# Side-chain changes in a minibinder against a universal stress protein

The target is a nucleotide-binding universal stress protein of the UspA family, from Desulfuromonadales; the sequence used here may be a single domain of it. The site combines a helical surface, carrying both hydrophobic and charged side chains, with neighbouring strands and loops that offer backbone hydrogen bonds.

Target sequence: MLPKIKTILYATGMGAGAPHVYRYALEMAKQHDAKIIAVSALEKLSPFAQNLIAAHIPESTQNQIHDDAHEYAKEKLQERISLLCSKESGGDTQAAERLSEIRIEDGAPATVVLEVAKEIGADLIIMGSHRHTVIGDAMLGTTTHKVLHSTDIPVLVVRIPDGFHEEGF

Starting minibinder, 76 residues: SKKLNKKELAALVDEVQPIAEKDPELQAAKRQSPDAFVALLVKKLKQDPKYGQIVTDNPKALYKVAVVLMQIIKMD

In silico complex, binder last:
Amino acid sequence: MLPKIKTILYATGMGAGAPHVYRYALEMAKQHDAKIIAVSALEKLSPFAQNLIAAHIPESTQNQIHDDAHEYAKEKLQERISLLCSKESGGDTQAAERLSEIRIEDGAPATVVLEVAKEIGADLIIMGSHRHTVIGDAMLGTTTHKVLHSTDIPVLVVRIPDGFHEEGF
Amino acid sequence: SKKLNKKELAALVDEVQPIAEKDPELQAAKRQSPDAFVALLVKKLKQDPKYGQIVTDNPKALYKVAVVLMQIIKMD
Repeated sequence: MLPKIKTILYATGMGAGAPHVYRYALEMAKQHDAKIIAVSALEKLSPFAQNLIAAHIPESTQNQIHDDAHEYAKEKLQERISLLCSKESGGDTQAAERLSEIRIEDGAPATVVLEVAKEIGADLIIMGSHRHTVIGDAMLGTTTHKVLHSTDIPVLVVRIPDGFHEEGF
Repeated sequence: SKKLNKKELAALVDEVQPIAEKDPELQAAKRQSPDAFVALLVKKLKQDPKYGQIVTDNPKALYKVAVVLMQIIKMD
């Protein structure tokens, strides 16, 4: 029996290259009549990093700032996906409907991706990758590398072209 | 010092994000560790002619920028 792809996990940091990657998620969802769940991860700063920023920020204030960052990330991801879907509406009138849920989760990015993928029963994980090294030959970022080493779920890694930009992103 | 409202904080994140994405030293620090990224980001922003005074006067804004940028950039 051939595998079925009905639930796609799109993992994003909302960088400038994200529109390129999400278009592959849309096409895969269209071809398989699948739903997309989008995920991004937030980490709290370590005590060391917090001390670099300020001598002291009370824990309740740090929690409020983190909650504000959660809200910001969810709003930004929704806005970016909505804009992209409107740009593609001519070729896919159901583009906006393919997005089922947006998740902003606390934790290390690779851990969040792996945990959400298991929780939702994802059939496919879609992630972006940039060229990273000073010599330009590395193909994978740290998060993508860790996900690939730790999951049995197929991963589509979409390489973002050097210098990619798109108006509105 | 002037306290930034929610929209001004979001605009600051939006302004700094493409600068950080284009900075090879920040990208290398991101691959090393979250602490390395934040340390270099804080140093660069405080020394920047445009942002230096703003982030020095607004440590809560710098905290939010660091949290969001670490996340946005880190997930490739």

The binder faces this site mainly with helices 1, 3 and 5. Each trial makes one change to the current lead, the best design so far, and is compared with it. All structures and outcomes here are computed predictions, plausible but not checked by experiment.

## Trial 1: A39W

A39W, in helix 3, is predicted to be tolerated. The alanine only grazes target L52, whereas tryptophan is long enough to pack against it. Elsewhere, binder Q71 loses its hydrogen bond to the backbone of target A41, and binder I72 loses contact with target M14. Gains and losses may cancel, and the starting design remains the current lead.

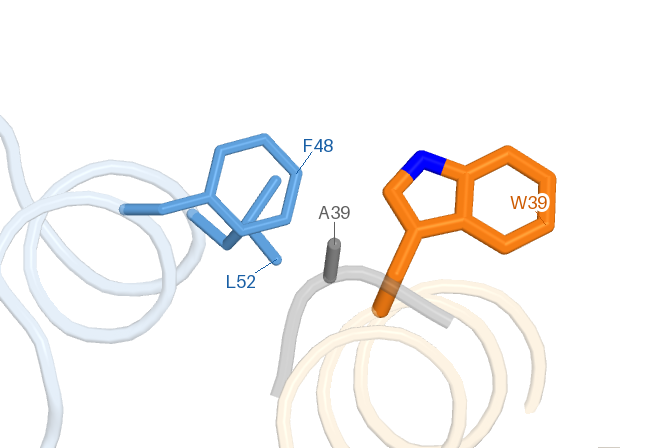
A39W with target F48 and L52, showing the old side chain in gray, the new one in orange and target residues in blue. Each close-up shows one of several predicted models, with close polar atoms joined by dashes; the text counts only contacts that most of the models share.

## Trial 2: Q71N

Q71N, in helix 5, is predicted to strengthen binding. Glutamine lies against target A41 and L42 and hydrogen-bonds to the A41 backbone. Asparagine, one methylene shorter, lies against L42 and E43 and bonds to the E43 backbone instead. Binder Y63 also gains a hydrogen bond to target Q62. The shorter amide probably fits this stretch of backbone more comfortably, and the change is carried forward.

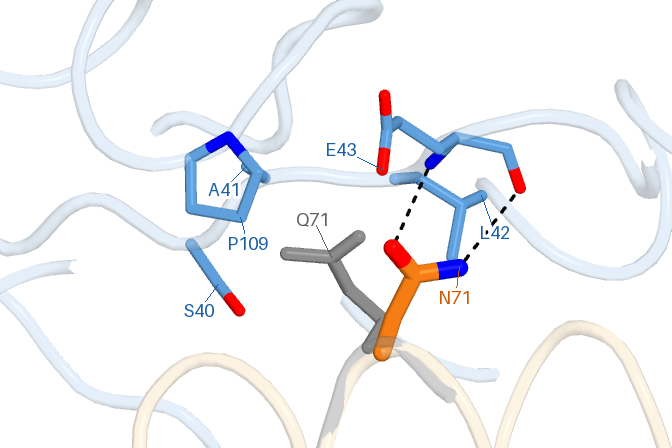
Q71N with target S40, A41, L42, E43 and P109.

## Trial 3: I72Y

With I72Y in helix 5, predicted binding is essentially unchanged. Isoleucine rests on the target loop at G13 and M14, while tyrosine keeps only M14, and binder Q17 loses its hydrogen bond to the M14 backbone. The larger ring finds no new partner, though the losses appear to cost little. Isoleucine stays.

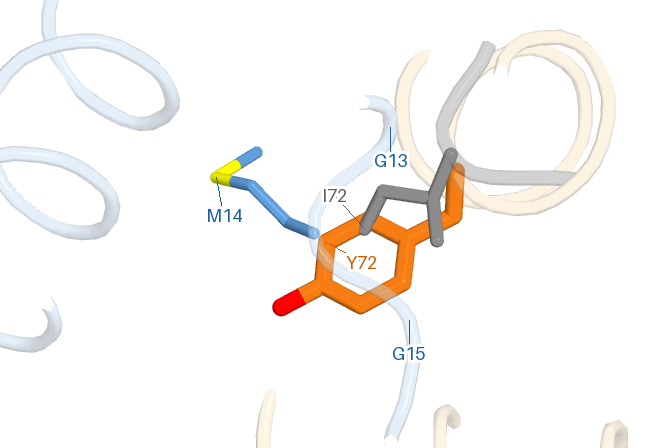
I72Y beside target G13, M14 and G15.

## Trial 4: L62Y

L62Y, also in helix 5, is predicted to be severely damaging. Leucine makes an aliphatic contact with target I53, but tyrosine has no persistent contact with the target. Its long, rigid ring and polar tip may not fit the space that leucine fills, although one lost contact hardly explains so large a drop. The current lead keeps leucine.

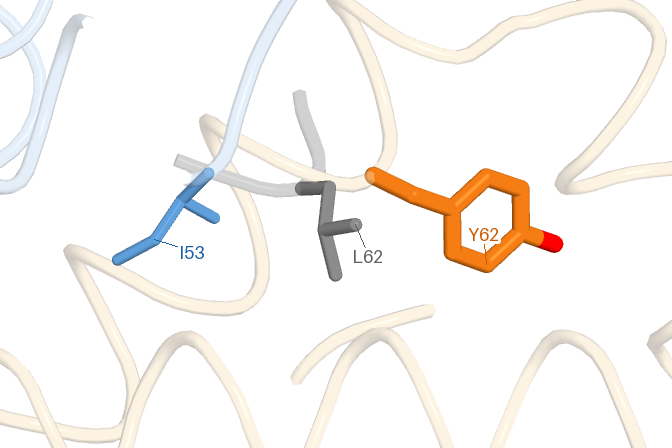
L62Y beside target I53.

## Trial 5: V68L

The helix 5 change V68L leaves predicted binding about the same. Both valine and leucine sit against target A69 and Y72. The extra carbon reaches nothing new, suggesting that valine already covers this patch adequately, and the change is not kept.

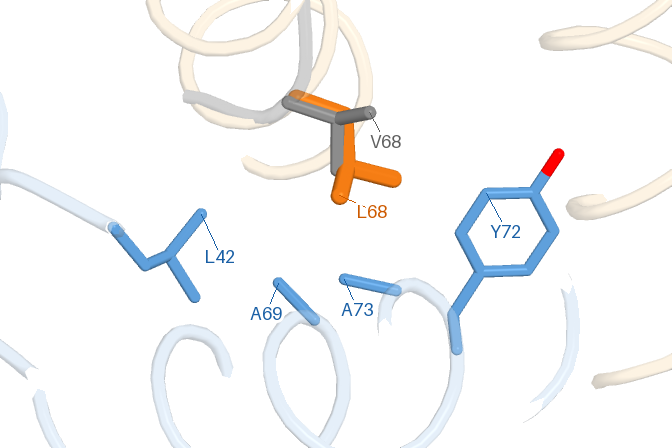
V68L with target L42, A69, Y72 and A73.

## Trial 6: A10Y

In helix 1, A10Y is predicted to be tolerated. Alanine already touches target Y72, and the much larger tyrosine has the same single partner. Binder Y63 loses its hydrogen bond to target Q62, and binder V68 its contact with target A69. There seems to be room for a ring here but no net benefit, so alanine stays.

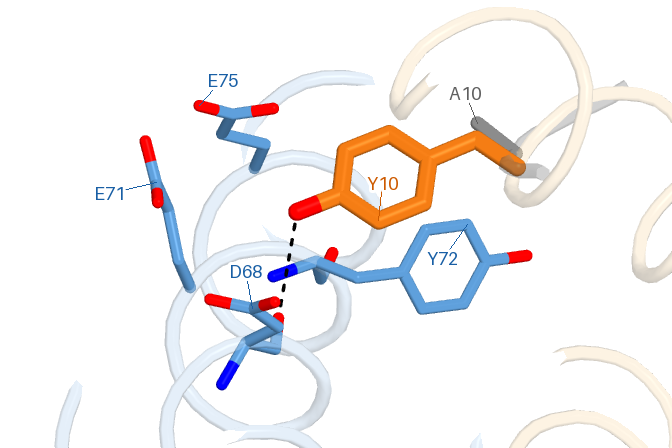
A10Y with target D68, E71, Y72 and E75.

## Trial 7: V67L

Predicted binding is improved by V67L in helix 5. Valine contacts target L42 and L45; leucine keeps both and extends to K44 and A69, spanning the gap between a target loop and helix. Binder D14 also gains packing against target Y72, while binder M70 loses contact with target E43.

The same substitution made no clear difference at position 68, but here the added length reaches new partners, which probably explains the gain. Leucine's greater preference for helices may help too. This variant becomes the current lead.

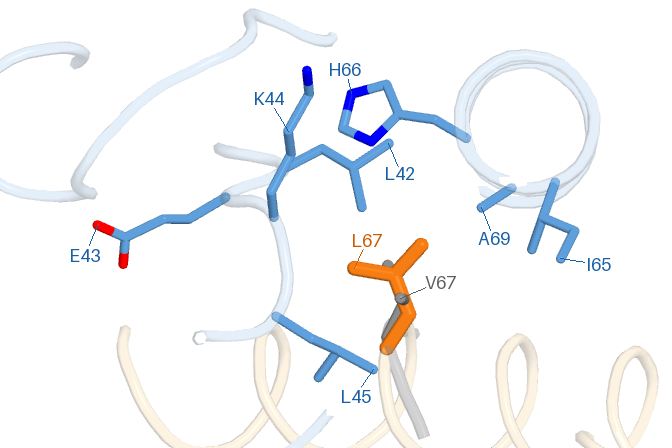
V67L with target residues including L42, K44, L45 and A69.

## Trial 8: A10F

A10F, in helix 1, has no appreciable effect on predicted binding. Phenylalanine keeps alanine's contact with target Y72 and adds D68 and A69. However, binder K64 stops packing against D68 and binder L67 against A69, so the ring seems merely to take over surface that was already covered. The change is set aside.

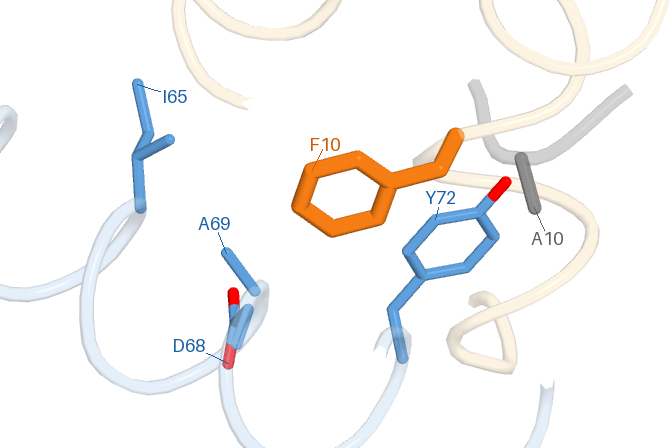
A10F with target I65, D68, A69 and Y72.

## Trial 9: K64L

K64L, in helix 5, is predicted to be tolerated. Leucine touches target I65, D68 and A69 just as lysine does, which suggests that lysine's hydrocarbon stem supplies this packing. Binder K60 gives up its contact with target T61 and forms a salt bridge with D68, perhaps making up for the removed charge. The current lead stays as it is.

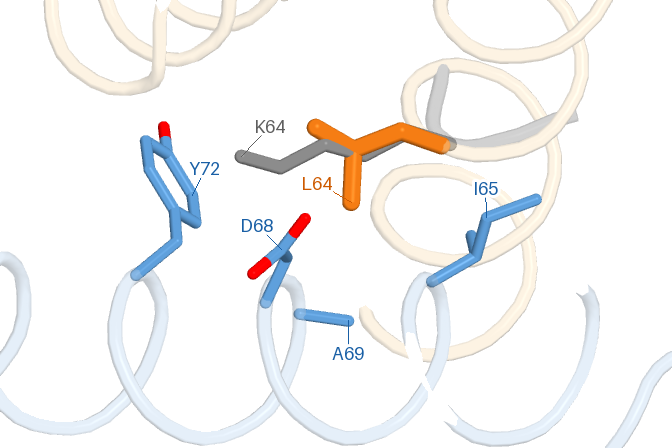
K64L with target I65, D68, A69 and Y72.

## Trial 10: N71W

N71W, in helix 5, is predicted to weaken binding. Tryptophan gives up asparagine's hydrogen bond to the target E43 backbone, bonds to S40 instead, and packs against M14, S40, L42, A73 and L77. Meanwhile, binder Q17 loses its hydrogen bonds to target K76 and the M14 backbone, and binder D14 no longer packs against target Y72. The bulky indole may gain its contacts at the cost of unseating helix 1. Asparagine is retained.

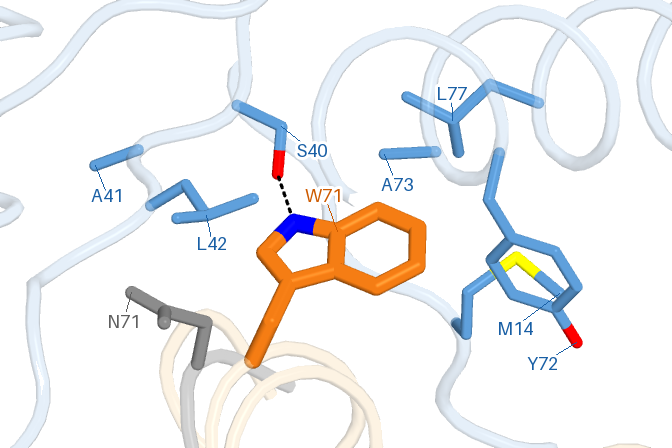
N71W with target residues including M14, S40, L42, A73 and L77.

## Trial 11: N71F

With N71F at the same position, predicted binding is sharply reduced. Phenylalanine contacts target M14, S40, A41, L42 and A73, but its ring cannot replace the hydrogen bond to E43. Again binder D14 loses its packing against target Y72 and binder Q17 its bond to target K76, and binder I72 also leaves target G13. Both aromatics thus appear to disturb their neighbours, and phenylalanine may fare worse because it offers no polar bond in return. The change is dropped.

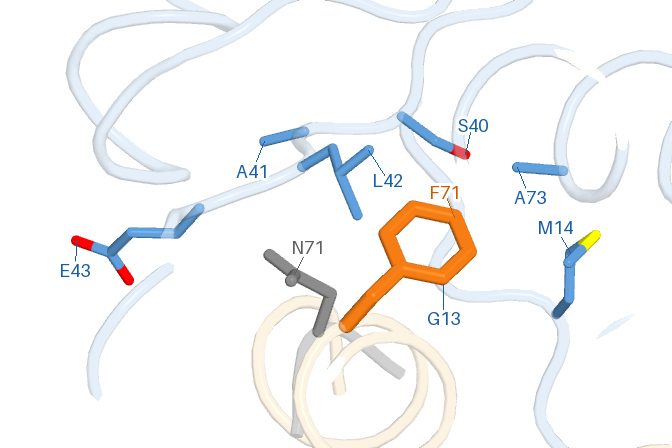
N71F with target residues including M14, S40, A41, L42 and A73.

## Trial 12: M70V

M70V, in helix 5, is predicted to be advantageous. Methionine lies against target L45 and valine only brushes it, so the local contacts do not explain the gain. Farther away, binder K6, A39 and V42 pick up target D68, F48 and L52 respectively, while binder K64 loses packing against target I65 and D68. The smaller side chain may let the binder settle with helix 3 closer to the target. The change joins the current lead.

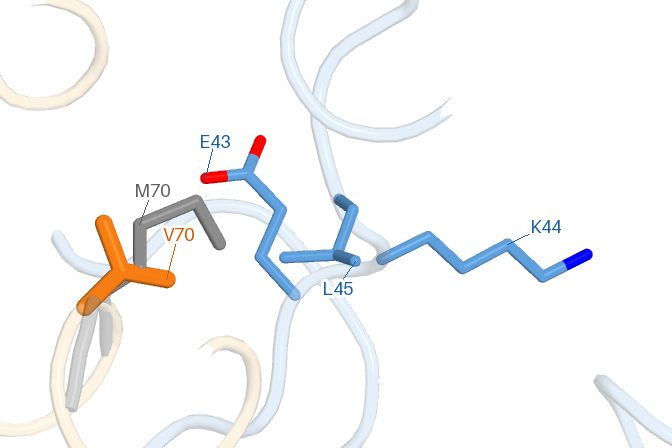
M70V beside target E43, K44 and L45.

## Trial 13: K74N

Predicted binding is reduced by K74N, near the end of helix 5. Lysine forms a salt bridge with target E43, rests on P109 and has a backbone hydrogen bond with T143. Asparagine, shorter and neutral, retains only a glancing contact with T143. The packing that binder K6, A39 and V42 gained in the previous trial also disappears, though binder Y63 and K64 add some. Both reach and charge probably matter here, and lysine stays.

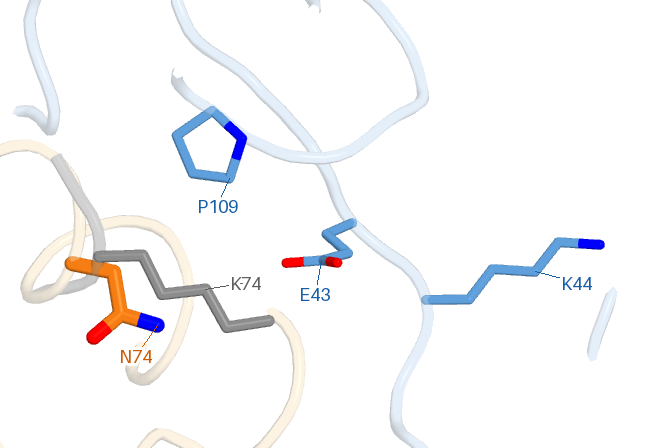
K74N with target E43, K44 and P109.

## Trial 14: P59M

P59M, at the start of helix 5, leaves predicted binding effectively unchanged. Proline skims target I53 and I57, whereas the flexible methionine packs against I57. A modest hydrophobic contact at this end of the helix apparently adds too little to matter, so the change is not adopted.

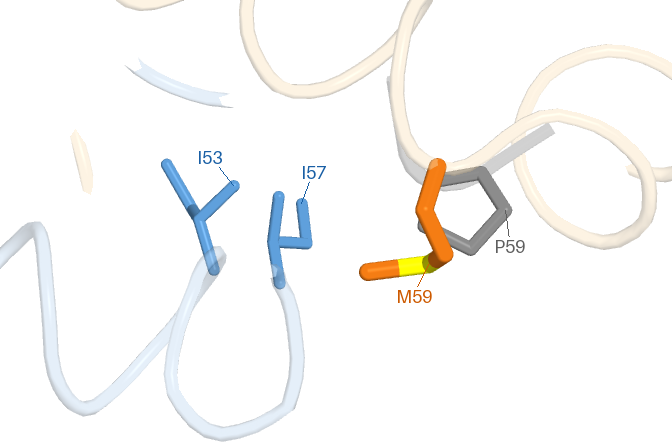
P59M beside target I53 and I57.

## Trial 15: L9Q

The helix 1 change L9Q is predicted to be tolerated. Leucine is only marginally in touch with target D68, and glutamine makes no lasting target contact. Binder K64 trades its salt bridge with D68 for packing against target I65, and binder L67 adds target H66. Position 9 seems to contribute little directly, and leucine remains.

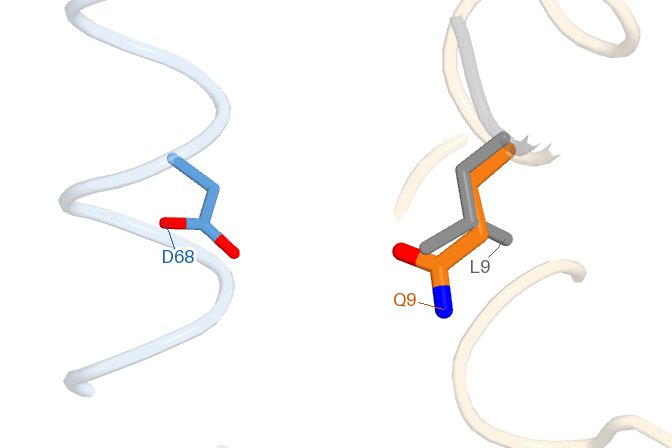
L9Q beside target D68.

## Trial 16: E21I

E21I, in helix 1, is predicted to weaken binding greatly. Glutamate hydrogen-bonds to the backbone of target A16. The isoleucine side chain cannot do so, and it scarcely reaches M14, G15 and A16. Binder Q17 also loses its bond to the M14 backbone, and binder A39 and V42 lose target F48 and L52. This loop likely needs a polar partner, whose bond may help position the rest of the binder. Glutamate is kept.

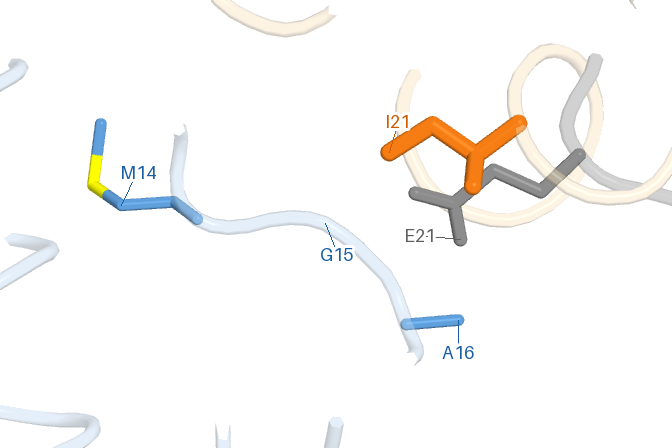
E21I beside target M14, G15 and A16.

## The final design and what the target wants

The best design overall carries Q71N, V67L and M70V, all in helix 5. Its predicted binding is much improved over the start, and its interface is modelled with confidence.

Final sequence: SKKLNKKELAALVDEVQPIAEKDPELQAAKRQSPDAFVALLVKKLKQDPKYGQIVTDNPKALYKVALVLVNIIKMD

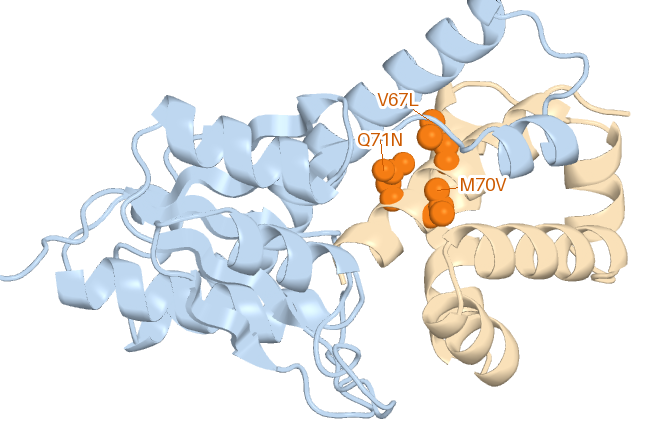
The final complex, with the target in pale blue, the binder in pale orange and the side chains that differ from the start as orange spheres.

The predictions favor aliphatic side chains of the right size along binder helix 5: leucine at 62 against target I53, leucine at 67 against target L42 and L45, and the smaller valine over methionine at 70. Binder Y63 and M75 also pack broadly, though no trial changes them.

Around that packing, they favor specific polar partners. Binder position 71 does best with a short amide for the target E43 backbone, 74 with a long positive side chain for the E43 carboxylate, and 21 with a hydrogen-bond acceptor for the target A16 backbone. Binder positions 9, 10, 39, 59, 64, 68 and 72 accept the substitutions tried without clear gain.

The predictions argue against tyrosine at binder position 62, bulky aromatics at 71, a short neutral residue at 74 and a hydrophobic one at 21. In these models, added bulk is worthwhile only where it reaches new surface while leaving the surrounding polar contacts intact.